Engineer: The target is adenylyl-sulfate kinase from Galdieria: MSDQRCLRYELLGQRGLTLWFTGLSASGKSTICYSLENKLLEERRLCYCLDGDVMRKGINSDLGYTNNDRTENIRRLGEIATILTDMGAITLVAAITPFQKDRSNIKRMHERKRLPFWEVFIDCPLAICEKRDPKSLYAKARNGEIQQFTGIDSPYETPEHPDITLHTANSTIEECVQFLLTKIHCFLSSSNEANYKKTEILNSFIHE

The starting minibinder is: MKKEKLKKKVISQLKFLVNQDPEEPEEEKIFLGLYYLNYLLKKKLISSKSFKFYKKEFREILKEGRRRARRRRQ

Analyst: Every structure and binding outcome here is computed, with no measurements behind it.

Engineer: Suppose K15R+L32V were present in the binder. Would it bind the target more poorly?

Analyst: No, it is predicted to bind better, and both mutations carry forward. Binder L32 only grazes target F179, T182, K183 and C186, whereas V32 settles against F179 and T182. The shorter side chain may fit this helix face more neatly, and binder E24 also gains a salt bridge to target K183. Position 15 has no stable contact either way, though K15R could still contribute.

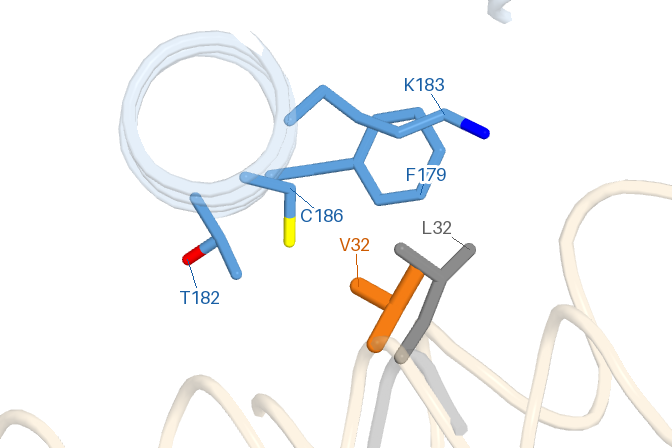
L32V beside target F179, T182, K183 and C186, with the old side chain gray, the new one orange and target residues blue. Dashes in these pictures mark polar contacts in a single prediction; the text counts only contacts that most of the models share.

Engineer: Would adding I30H+Y36Q disrupt binding?

Analyst: Yes, predicted binding is badly disrupted, so both are dropped. Binder I30 lies against target L202 and F205, and binder Y36 against target Q178. The variant cannot be placed reliably, leaving its contacts unknown. A polar histidine may suit that greasy patch poorly, and losing the tyrosine ring may also hurt.

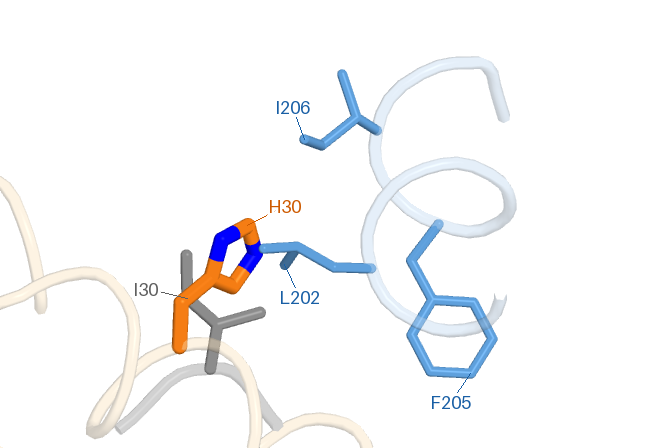
I30H with target L202, F205 and I206.

Engineer: Would you expect F16Y+L62V to loosen the binder's hold?

Analyst: Yes, the modelled hold loosens greatly, and neither stays. Binder Y16 keeps the phenylalanine's contacts with target S171, E175, C176 and F179, but shortening binder L62 to valine loses target F205. That loss, or the cost of accommodating the new hydroxyl, could be responsible.

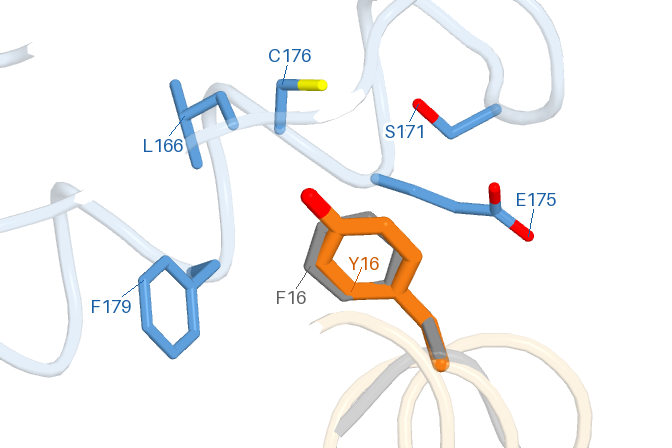
F16Y with target L166, S171, E175, C176 and F179.

Engineer: Would swapping the best design so far for its K55R+R59Y variant improve our hit?

Analyst: No, it is a large predicted setback, so we don't swap. Binder K55 and R59 each lean on target F205 and form a salt bridge with target E208, and R59 hydrogen-bonds to the F205 backbone. Neither replacement holds a steady contact, even though R55 keeps the positive charge. This end of the interface probably loses its anchor.

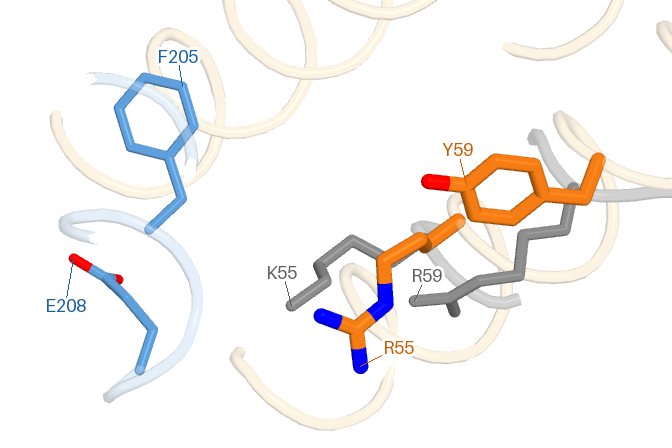
K55R+R59Y with target F205 and E208.

Engineer: What would you expect if P25E+Q74R were applied to the binder?

Analyst: Expect weaker binding, most likely, so they are left out. Both positions lie in loops, without lasting target contact before or after. Binder E24 does lose its salt bridge to target K183. Perhaps the rigid proline next door helps position it, but the contacts offer no direct explanation.

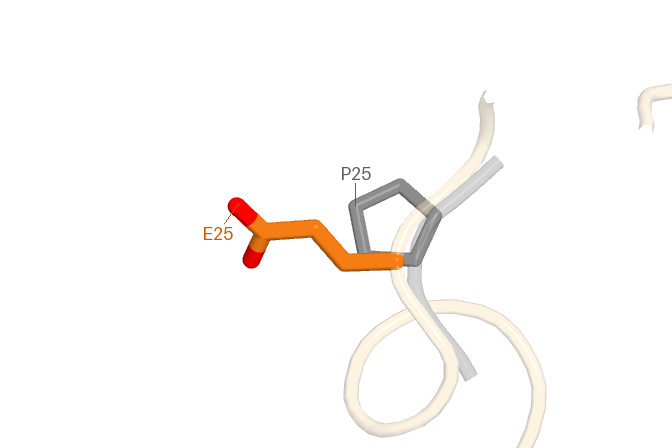
P25E, with no target residue near enough to draw.

Engineer: Evaluate Q13A+F31I: better binder, worse binder, or equivalent?

Analyst: A worse binder by prediction, and not kept. Binder Q13 hydrogen-bonds to the backbone of target E175 and rests on E175 and Q178, while alanine merely brushes Q178. Binder I31 retains target K198 and L202 but misses C186, which the phenylalanine reaches. Both smaller side chains give up contact, so either may be costly.

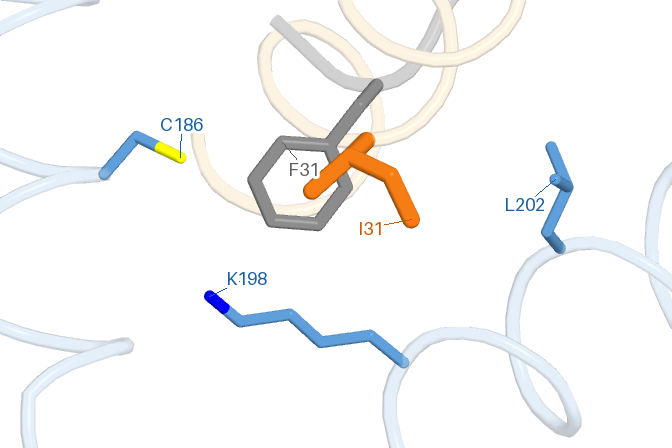
F31I with target C186, K198 and L202.

Engineer: Suppose this round brings L17Q+Y35T. Would the binder become a poorer one?

Analyst: No, a better one in the prediction, and it becomes the best design so far. Binder Q17 meets target F179 as the leucine does. Binder T35 still sits against target T182, H185 and C186, while giving up the tyrosine's hydrogen bonds to S189 and the H185 backbone. A compact residue may fit more comfortably between the helices, but the contacts don't clearly explain the gain.

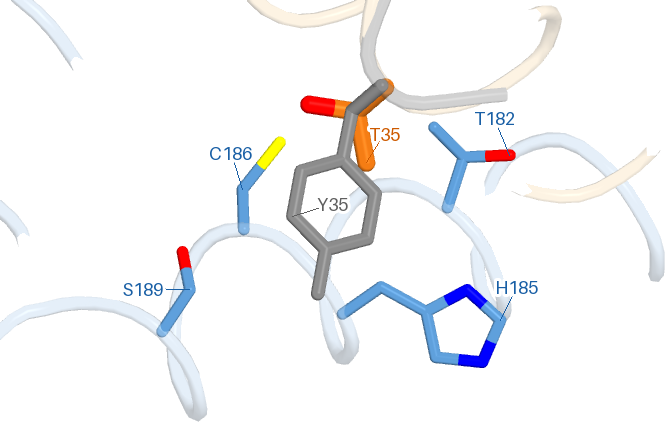
Y35T with target T182, H185, C186 and S189.

Engineer: Would Q13L+F31Y disrupt binding to the target?

Analyst: Yes, computed binding suffers severely, and both are discarded. Binder L13 still touches target E175 and Q178, but its side chain cannot make glutamine's hydrogen bond to the E175 backbone. Binder Y31 keeps the ring's contacts with target C186 and K198, and its hydroxyl finds no target partner. The missing bond and the unpaired hydroxyl are both plausible causes.

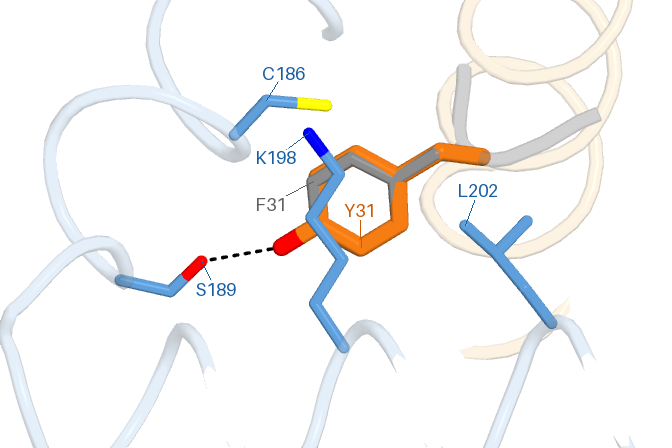
F31Y with target C186, S189, K198 and L202.

Engineer: Would you expect Q17A+Y36L to loosen the hold on the target?

Analyst: Yes, it is predicted to loosen sharply, so neither is adopted. Binder Q17 rests on target F179, which alanine hardly reaches. Binder Y36 rests on target Q178, while leucine only skims Q178 and T182. Both replacements seem too short to cover this target helix well.

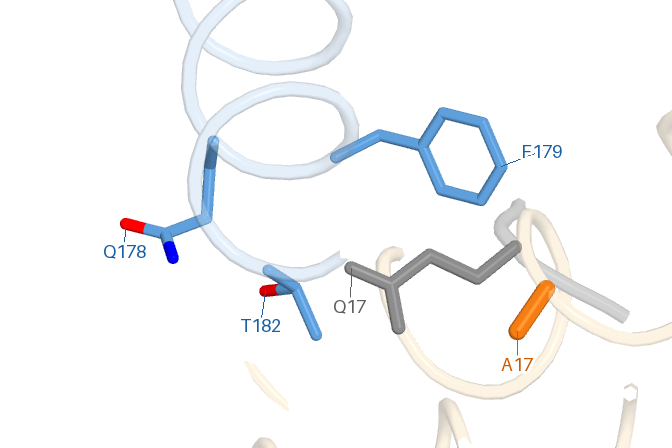
Q17A with target Q178, F179 and T182.

Engineer: Would switching to the S50G+F58L variant improve our hit?

Analyst: No, it's a lateral change in predicted binding, and the best design so far stands. Binder position 50 has no steady contact as serine or glycine. Binder L58 meets target F205 just as F58 does, which suggests a nonpolar side chain can serve there without being aromatic.

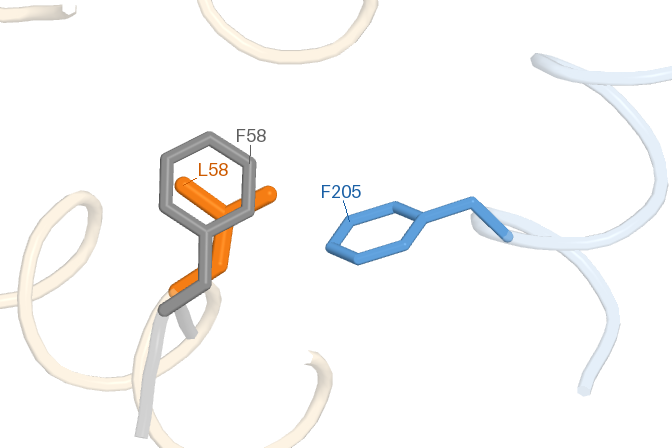
F58L with target F205.

Engineer: What would you expect from Q20V+G65A against the target?

Analyst: Expect stronger binding, probably, and both carry forward. Binder V20 keeps the glutamine's contact with target F179, offering that ring a fully nonpolar neighbor, and binder V32 regains contact with target T182. Position 65 makes no stable contact either way, but alanine favors a helix more than glycine does and may steady the binder's third helix. Either mutation could account for the gain.

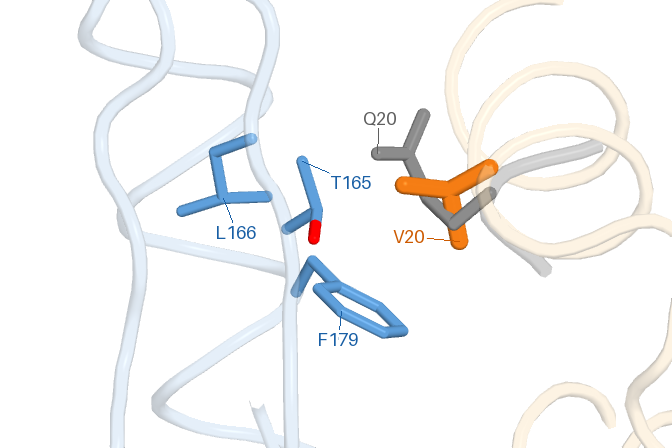
Q20V with target T165, L166 and F179.

Engineer: Evaluate Y36T+K55N: better, worse, or equivalent?

Analyst: A far worse binder, as modelled, so both are set aside. Binder T36 trades the tyrosine's packing against target Q178 for a hydrogen bond to T182. Binder N55 still touches target F205 but, being neutral, loses the lysine's salt bridge to E208. The new hydrogen bond apparently cannot repay those losses.

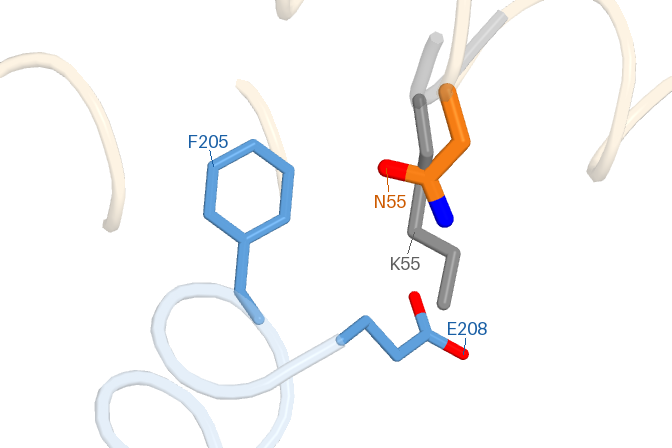
K55N with target F205 and E208.

Engineer: Suppose the binder carried T35Y+R59K. Would it be a poorer binder?

Analyst: Yes, it is predicted to be poorer, so T35 and R59 remain. Binder T35 contacts target T182 and C186, whereas the restored tyrosine contacts H185, C186 and S189 and hydrogen-bonds to E193. Binder K59 keeps the packing and backbone hydrogen bond at target F205, but a backbone hydrogen bond replaces the salt bridge at E208. The lost charge pairing or the added bulk at 35 may be the cost.

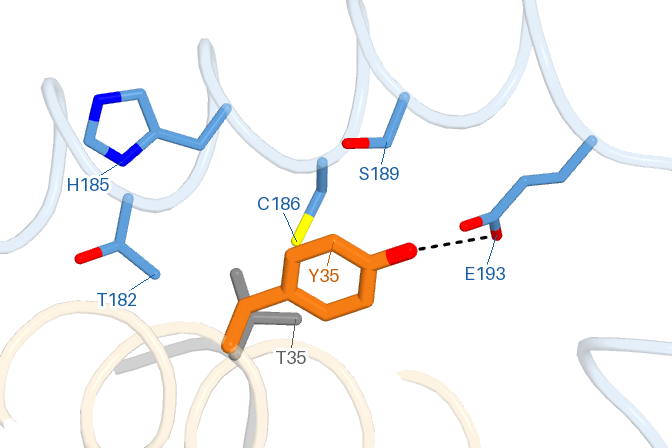
T35Y with target T182, H185, C186, S189 and E193.

Engineer: Would E28P+R59V disrupt binding?

Analyst: Yes, modelled binding is weakened, and the pair is rejected. Proline removes binder E28's salt bridge to target K198. Binder V59 still touches target F205, but lacks arginine's hydrogen bond to that backbone and its salt bridge to E208. Losing these polar links probably matters, and proline may also strain the binder's second helix.

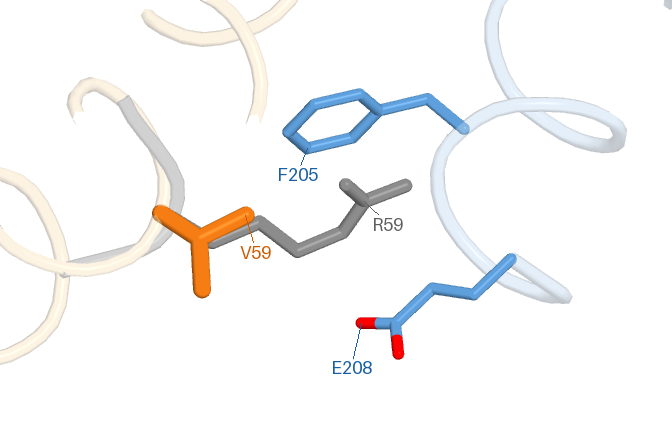
R59V with target F205 and E208.

Engineer: Would you expect V20E+N38K to loosen the binder's grip?

Analyst: Yes, the predicted grip loosens, so neither is taken. Binder E20 keeps valine's contact with target F179 and adds a hydrogen bond to the T165 backbone. Binder K38 reaches target I201, where asparagine has no steady partner, while binder V32 loses target T182. Placing charges against nonpolar side chains may cost more than the new contacts return.

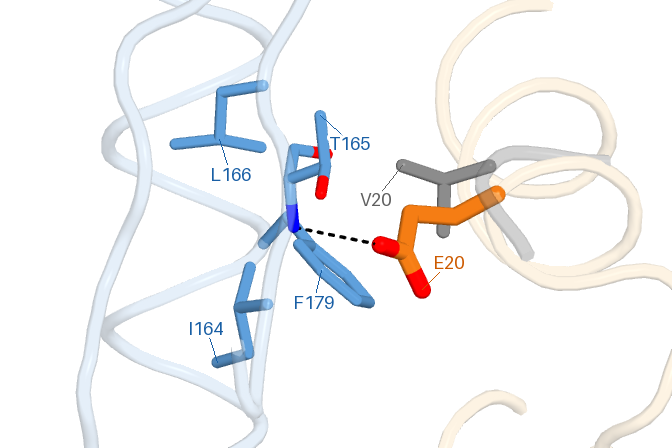
V20E with target I164, T165, L166 and F179.

Engineer: Which design comes out best overall?

Analyst: The one carrying K15R+L17Q+Q20V+L32V+Y35T+G65A. It has a confidently modelled interface and is predicted to bind far better than the start: MKKEKLKKKVISQLRFQVNVDPEEPEEEKIFVGLTYLNYLLKKKLISSKSFKFYKKEFREILKEARRRARRRRQ

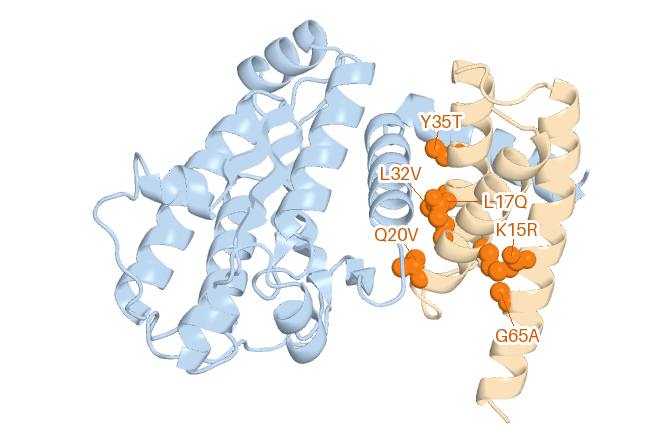
The whole final complex, with the target pale blue, the binder pale orange and side chains that differ from the start as orange spheres.

Engineer: What does this target want from a binder?

Analyst: The predictions favor covering two largely nonpolar patches. Around target F179, T182 and C186, they favor phenylalanines at binder 16 and 31, compact V20, V32 and T35, and enough reach at 17. Beside these, binder Y36 covers target Q178. Around target L202 and F205, they favor nonpolar side chains at binder 30, 34, 58 and 62, with leucine apparently tolerated at 58.

They also favor polar links at the edges. Binder Q13 and R59 hydrogen-bond to the target backbone. Salt bridges join binder K9 to target E174, binder E24 and E28 to target K183 and K198 respectively, and binder K55 and R59 to target E208.

Because the mutations come in pairs, each individual preference is an inference. With that limit, the predictions argue against shrinking binder 13, 36 or 62, adding hydroxyls at 16 or 31, putting histidine at 30 or charges at 20 and 38, and giving up the salt bridges to target E208.